# Nanobody candidates against a cupin 2 domain protein

The target is the cupin 2 conserved barrel domain-containing protein from Pseudonocardiaceae.

Target sequence: MFERHGFVFHPHASPSNGGSTQIALWTVEVPADAESERHQVDKEEVFHVLEGSVTINDVAAGAGDTVVVPPHLEFQLVGGPAKVLVATSVGITGLVGDQRITPPWAV

Starting nanobody sequence: QVQLVESGGGLVRTGGSLRLSCAASGSIPKRPSMKWYRQAPGLQREWIATIGRRGRATYASSVEGRFTGSRENEETVYLYLNNLEPEDTAVYYCEVYSFKERRSYWGQGTQVTVSS

Folding the sequences together gives this model.
């Protein structure tokens, strides 16, 4: 598992987790009253809420809801507590300000 | 509901410059994040820039260093195209994604043609 700013990431599928070559899948635990970094990614991300609730760019999502974040669009996760399943394409790269980040839970 | 209007396209010579603009109107949050795409004949639409709510711009590698994006105000963004080359010939589109409606809104596009 990995941790970033109080968010906890549990990888389920990636090149280093079960040899997935196209799809990366993880669960993120969103702490109560969390605010993620505002960032964008270069591939589409699908957020499916398993437990609790979060807000993604003013869209509230609770258990069973799905939010799609298009590539190249800045977003922020707000709220929690929640457990969220995230799916995306292998090779996803994030951008926070000018800093390019390769998420370790997706490699 | 949401309308996007691009303008500023035209015919320029290689090495020339243009300023494109995109104005958003309708039922949309102020200062929407606005993306620029282009589509050359026979090719897929290509993302080229995103201008964020606060005016920060990010670019595709194919245009970085030559194109500059900025936000004019709550409804309007610009894309400055510099050092244009014939391969930049395309219809340029702006796009806004609505999380609430789960859909993209596109302008009609503005043609940029770069002659040798």
């Amino acid at each position: 598992m990995f941790e970033r700013h109080g968010f906890v990431f549990h990888p389920h599928a990636s090149p280093s987790n079960g040899g997935s070559t196209q799809i990366a899948l993880w669960t993120v635990e969103v702490p109560a009253d969390a605010e993620s970094e505002r960032h964008q990614v270069d591939k589409e991300e699908v957020f499916h809420v398993l437990e609790g609730s979060v807000t993604i760019n003013d869209v509230a999502a609770g258990a069973g809801d799905t939010v799609v974040v298009p590539p190249h669009l800045e977003f922020q996760l707000v709220g929690g507590p929640a457990k969220v399943l995230v799916a995306t394409s292998v090779g996803i790269t994030g951008l926070v300000g000018d800093q390019r980040i390769t998420p370790p839970w997706a490699v | 509901q949401v309308q996007l209007v691009e303008s500023g396209g035209g015919l320029v010579r290689t090495g020339g410059s243009l300023r494109l603009s995109c104005a958003a109107s309708g039922s949309i949050p102020k200062r929407p994040s606005m993306k620029w795409y282009r589509q050359a004949p026979g090719l897929q639409r290509e993302w080229i820039a995103t201008i964020g709510r606060r005016g920060r711009a990010t670019y595709a590698s194919s245009v970085e260093g030559r194109f500059t994006g900025s936000r004019e105000n709550e409804e309007t963004v610009y894309l400055y195209l510099n050092n244009l080359e014939p391969e930049d010939t395309a219809v340029y589109y702006c796009e806004v994604y609505s999380f609430k409606e789960r859909r993209s809104y596109w302008g009609q596009g503005t043609q940029v043609t770069v002659s040798s």

Every structure and effect described here is computed by prediction, not measured, and may not reflect real binding. Residues are numbered sequentially along each chain.

## 1. T58K

The first candidate places T58K in CDR2 of the starting design. With T58K applied, binding to the target is presumably reduced. In the working design, the binder's Thr58 hydrogen-bonds to the target's Gln40 and rests against Gln40 and Leu95. The prediction does not settle on a position for Lys58, so those contacts cannot be counted on. A likely reason is that a long, charged side chain suits the surface beside Leu95 less well than a small, neutral one. The starting design remains the working design.

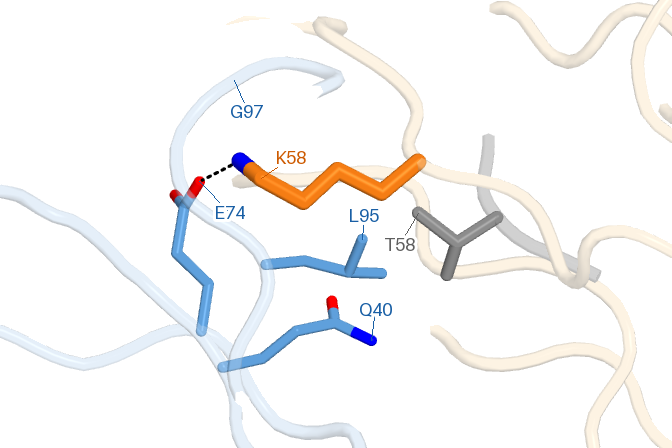
Close-up of T58K near target residues Gln40 and Leu95, with the old side chain gray, the new one orange and the target blue. The close-ups each come from a single predicted structure, whose polar contacts are dashed; the description keeps to bonds found in a majority of the models.

## 2. F99S

This candidate carries F99S in CDR3. Variant F99S is predicted to behave as a badly compromised binder. The binder's Phe99 lies against the target's Asn57, Val59, Val69, Pro70 and Leu73, a largely greasy patch. Ser99 has no reliably predicted placement there. Serine is small and polar, so it probably cannot replace the apolar surface that phenylalanine buries. The working design is unchanged.

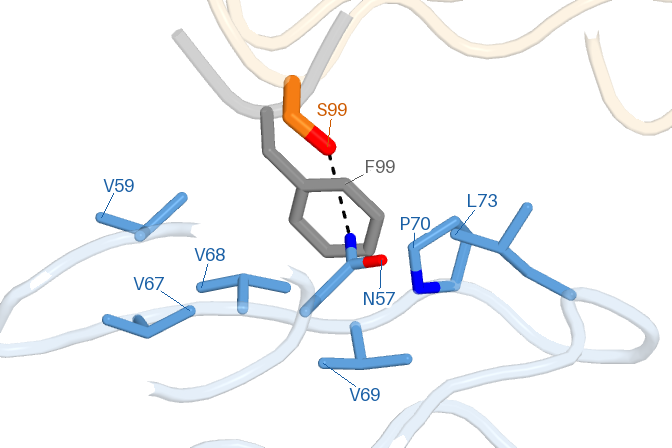
Close-up of F99S with target residues Asn57, Val59, Val69, Pro70 and Leu73.

## 3. T58E

Here the mutation is T58E, in CDR2. On this prediction, T58E would make binding weaker. The binder's Thr58 again starts with its hydrogen bond to the target's Gln40 and its packing on Gln40 and Leu95, and the modelled position of Glu58 is too uncertain to show either being kept. Lysine carries the opposite charge and also fares worse here, so the sign of the charge is probably not the issue; charge itself, or added length, is the likelier problem. The candidate is set aside.

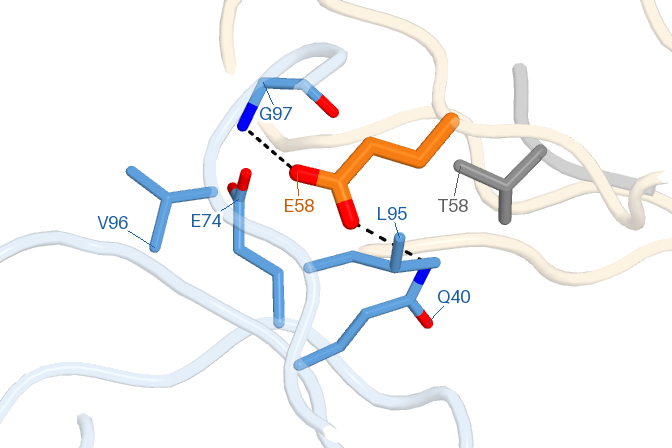
Close-up of T58E with target residues Gln40 and Leu95.

## 4. S33W and Y97R

This candidate combines S33W in CDR1 with Y97R in CDR3. With both mutations applied, binding to the target is presumably much reduced. The binder's Ser33 makes only marginal contact with the target's Leu73, while Tyr97 packs on Pro70 and Leu73. Neither Trp33 nor Arg97 is placed with confidence. Bulk at 33 and charge at 97 are both plausible causes, but the pair cannot separate them. The working design stays as it was.

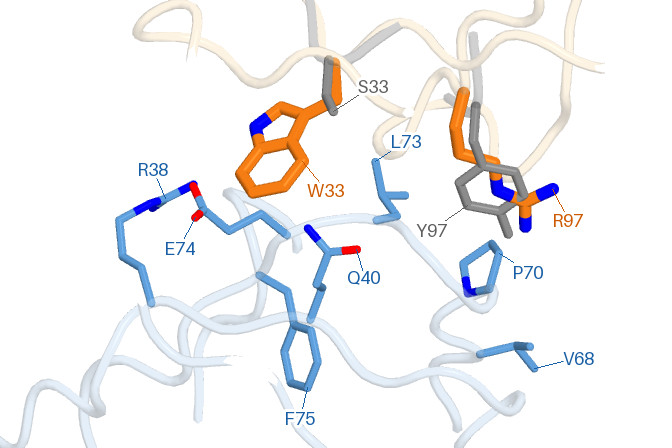
S33W and Y97R laid onto the earlier design's pose, near target residues Pro70 and Leu73.

## 5. Y97W

The mutation is Y97W, in CDR3 of the working design. Variant Y97W is predicted to behave as an improved binder. Tyr97 packs on the target's Pro70 and Leu73; Trp97 keeps both contacts, adds packing on Val68 and hydrogen-bonds to the backbone of Val68. Nearby, the binder's Arg56 gives up its packing on the target's Gly97 and forms a salt bridge with Glu74. The larger aromatic surface of tryptophan plausibly suits this apolar patch. Y97W is carried forward, and this candidate becomes the working design.

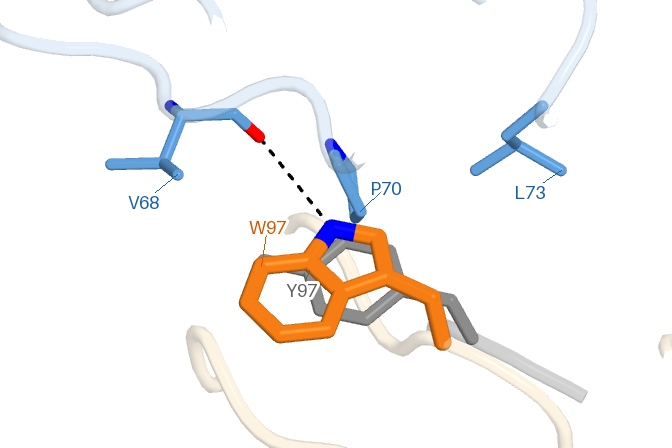
Close-up of Y97W with target residues Val68, Pro70 and Leu73.

## 6. T50I

This candidate adds T50I, in CDR2. On this prediction, T50I would make binding much weaker. The side chain of the binder's Thr50 hydrogen-bonds to the backbone of the target's His72. Isoleucine has no polar group in its side chain and cannot make that bond, and its own position is not confidently modelled. Losing the bond is the simplest explanation. The Y97W design remains the working design.

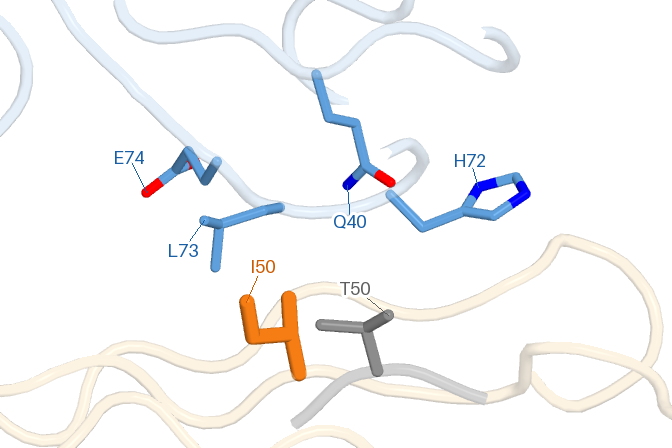
Close-up of T50I with target residue His72.

## 7. W97F and R102K

Two CDR3 mutations come together here, W97F and R102K. With them applied, binding to the target is presumably reduced. The binder's Trp97 packs on the target's Val68, Pro70 and Leu73 and hydrogen-bonds to the backbone of Val68; Arg102 hydrogen-bonds to the backbone of Thr66. Neither replacement has a dependable position. Phenylalanine is smaller than tryptophan and cannot form a side-chain hydrogen bond, which may contribute, but the share owed to R102K is unknown. Neither mutation is kept.

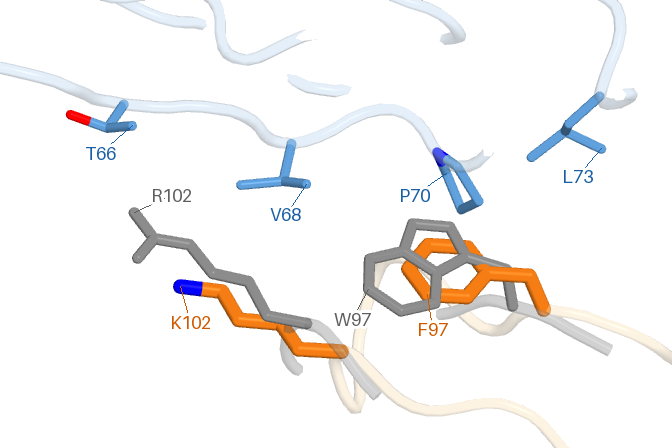
Close-up of W97F and R102K with target residues Thr66, Val68, Pro70 and Leu73.

## 8. T58W and W97M

This candidate joins T58W in CDR2 to W97M in CDR3. The double variant is predicted to behave as a severely compromised binder. At stake are the binder's Thr58 contacts with the target's Gln40 and Leu95, and Trp97's contacts with Val68, Pro70 and Leu73. The prediction is unsure where either new side chain goes. Tryptophan may be too large at 58, and methionine lacks the aromatic ring at 97; the result cannot be divided between them. The working design does not change.

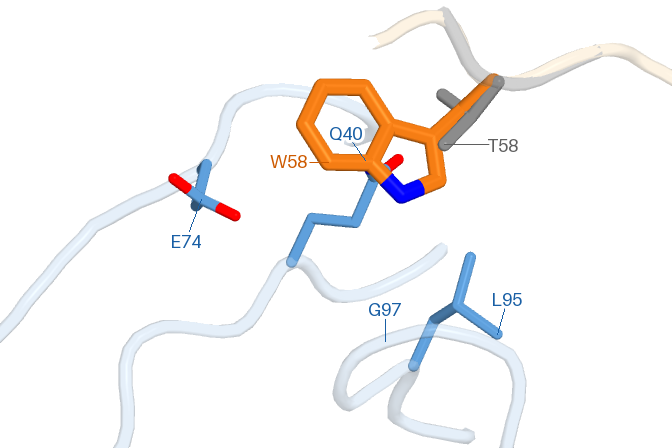
T58W laid onto the earlier design's pose, near target residues Gln40 and Leu95.

## 9. T50W and T58G

Both mutations, T50W and T58G, fall in CDR2. On this prediction, the pair would make binding much weaker. Thr50 and Thr58 of the binder supply hydrogen bonds to the target's His72 backbone and Gln40 respectively, and Thr58 also packs on Leu95. Neither Trp50 nor Gly58 is confidently positioned. Glycine has no side chain with which to replace threonine's contacts, while tryptophan is far bulkier than threonine; either change could do harm, and their effects are not isolated. The candidate is not carried forward.

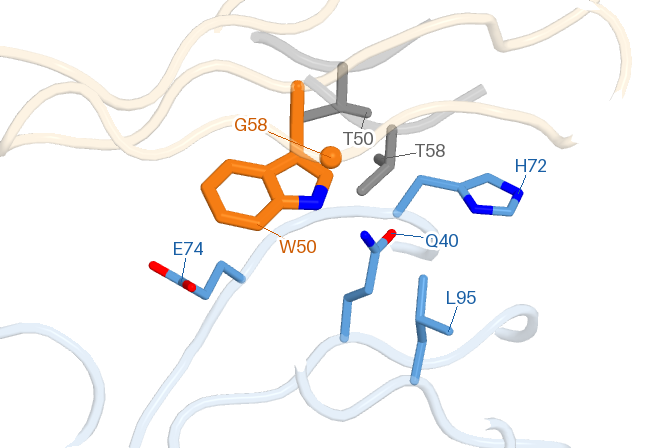
Close-up of T50W and T58G with target residues Gln40, His72 and Leu95.

## 10. S33A

The mutation is S33A, in CDR1. With S33A applied, binding to the target is presumably enhanced. The listed contacts do not explain why: the binder's Ser33 only grazes the target's Leu73, and Ala33 does the same. One modest inference is that removing a polar hydroxyl suits a position beside an apolar leucine. S33A joins Y97W in the working design.

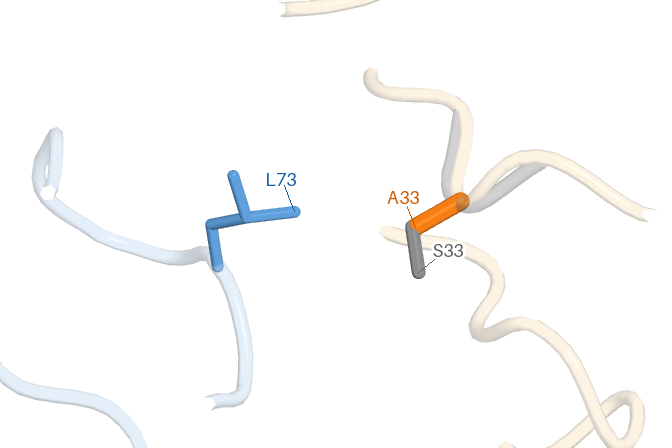
Close-up of S33A with target residue Leu73.

## 11. F99H

This candidate carries F99H, in CDR3. Variant F99H is predicted to behave as a badly compromised binder. The binder's Phe99 still packs on the target's Asn57, Val59, Val69, Pro70 and Leu73, whereas His99 finds no trustworthy position. Histidine keeps an aromatic ring, but a smaller and more polar one, which probably suits these valines, proline and leucine poorly. The working design keeps Phe99.

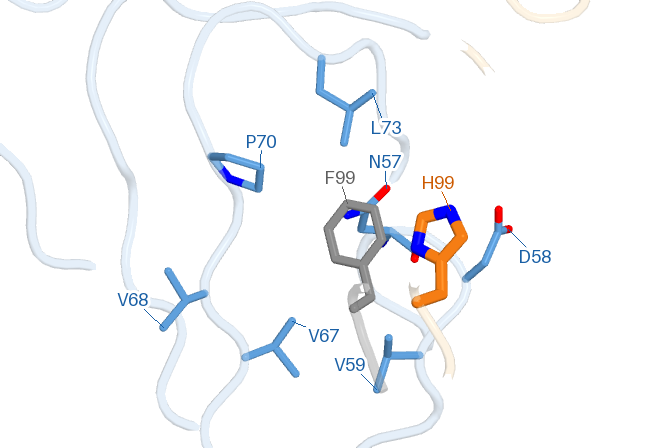
Close-up of F99H with target residues Asn57, Val59, Pro70 and Leu73.

## 12. F99W

Here the CDR3 mutation is F99W. On this prediction, F99W would make binding stronger. Trp99 keeps Phe99's packing on the target's Asn57, Val59, Val69 and Leu73, and reaches Phe75, though contact with Pro70 is no longer listed. Elsewhere, the binder's Arg56 exchanges its salt bridge with Glu74 for one with Asp98, Arg54 is no longer close to the like-charged Arg38, and Trp97 loses its packing on Val68. A large, mostly apolar aromatic plausibly fits this patch. F99W is carried forward.

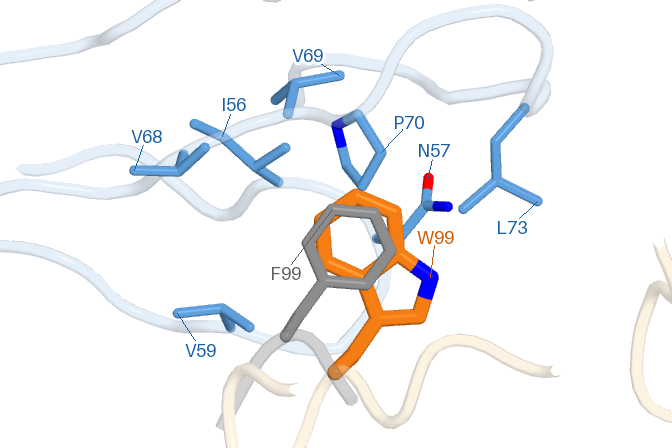
Close-up of F99W with target residues Asn57, Val59, Val69 and Leu73.

## 13. W99V

This candidate changes the new tryptophan in CDR3 through W99V. With W99V applied, binding to the target is presumably much reduced. The binder's Trp99 spans the target's Asn57, Val59, Val69, Leu73 and Phe75, and Val99 has no clear placement among them. Valine is apolar, so polarity is not the difficulty; it is probably too small to cover the same surface. Trp99 stays in the working design.

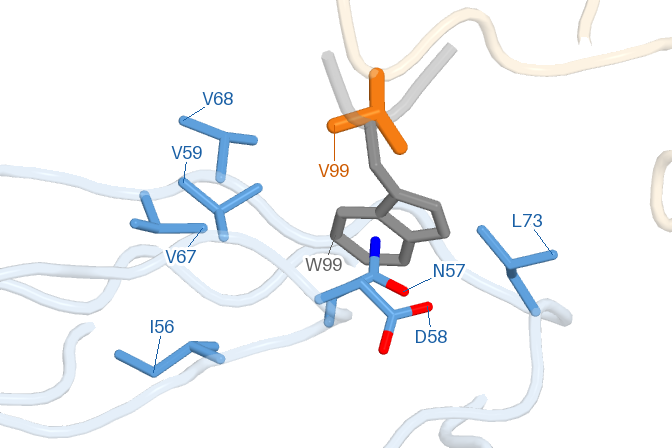
Close-up of W99V with target residues Asn57, Val59 and Leu73.

## 14. T50M

The mutation is T50M, in CDR2. Variant T50M is predicted to behave as a severely compromised binder. The binder's Thr50 hydrogen-bonds through its side chain to the backbone of the target's His72. Met50 is not placed with confidence, and methionine, like isoleucine, has no hydroxyl to offer. Loss of that bond again accounts plausibly for the result. The working design retains Thr50.

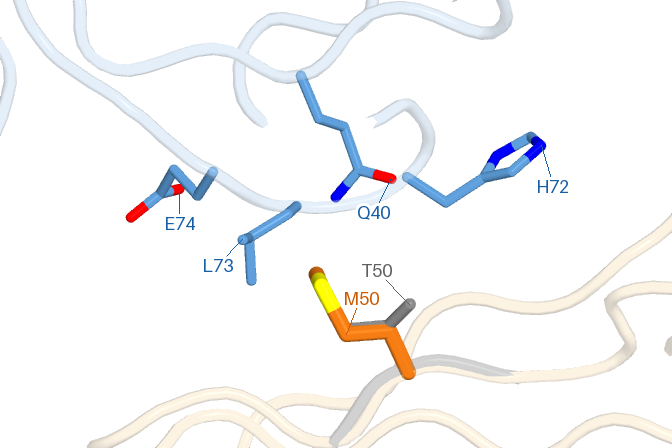
T50M laid onto the earlier design's pose, near target residue His72.

## 15. R54E and R102A

This candidate pairs R54E in CDR2 with R102A in CDR3. On this prediction, the pair would make binding stronger. The contacts do not explain the gain: position 54 has no steady target contact before or after, and Ala102 gives up Arg102's hydrogen bond to the backbone of the target's Thr66. That bond is evidently not essential in this setting, but neither mutation can claim the improvement alone. Both enter the working design.

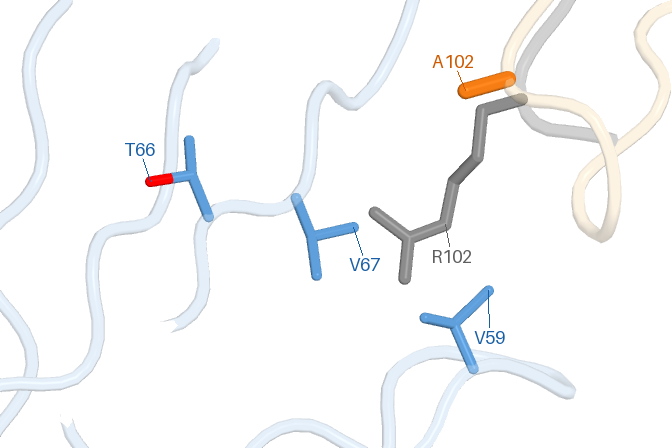
Close-up of R102A with target residues Val59, Thr66 and Val67.

## 16. A33V

The mutation is A33V, in CDR1. With A33V applied, binding to the target is presumably reduced. Val33 packs on the target's Leu73, which Ala33 only grazes, so the added contact does not bring a predicted benefit. The extra bulk may cost more than it gains, although the contacts do not show how. The working design keeps Ala33.

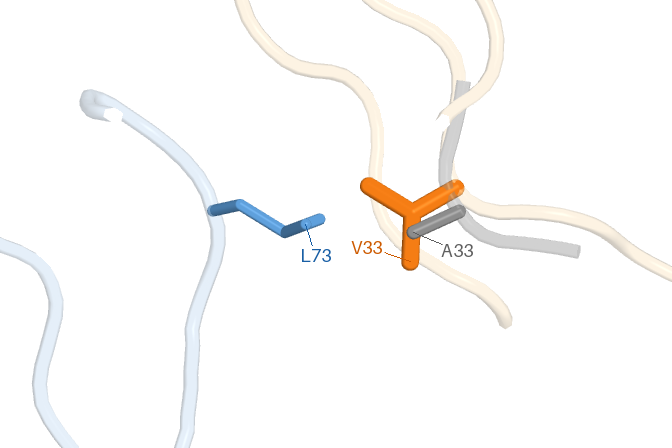
Close-up of A33V with target residue Leu73.

## The final design

The best design overall is the one reached with R54E and R102A, which also carries S33A, Y97W and F99W. Its binding is predicted to be far stronger than that of the starting design.

Final nanobody sequence: QVQLVESGGGLVRTGGSLRLSCAASGSIPKRPAMKWYRQAPGLQREWIATIGREGRATYASSVEGRFTGSRENEETVYLYLNNLEPEDTAVYYCEVWSWKEARSYWGQGTQVTVSS

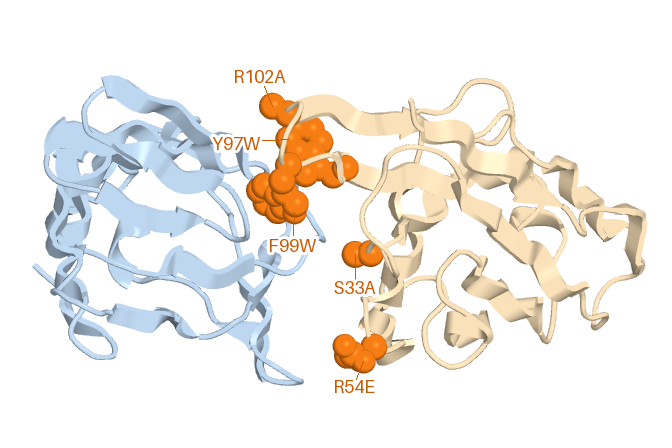
The whole final complex, with the target pale blue, the binder pale orange and the side chains that differ from the start shown as orange spheres.

## What this target wants from a binder

The predictions favor a broad aromatic surface in CDR3. Position 99 carries the clearest lesson: tryptophan is preferred to phenylalanine over the target's Asn57, Val59, Val69, Pro70, Leu73 and Phe75, while serine, histidine and valine all fare far worse. Size and apolar character both seem to be needed. At 97, tryptophan is favored over tyrosine and packs on Pro70 and Leu73 in the final design. Arginine, phenylalanine and methionine appear there only in weaker pairs, so the case against each is less certain.

In CDR2, small hydroxyl-bearing side chains are favored. Thr50 should stay for its bond to the His72 backbone; isoleucine and methionine each do large predicted harm. Thr58 suits Gln40 and Leu95, and charged replacements are best avoided. Tryptophan and glycine at 58 were seen only in losing pairs.

At 33, beside Leu73, alanine is favored over both serine and valine, so small and apolar is the safer choice. Lys35 and Trp47, never varied here, also contact the target's His72 loop in the final design and are reasonable to leave alone. Glutamate at 54 and alanine at 102 are favored as a pair, with their separate contributions still open.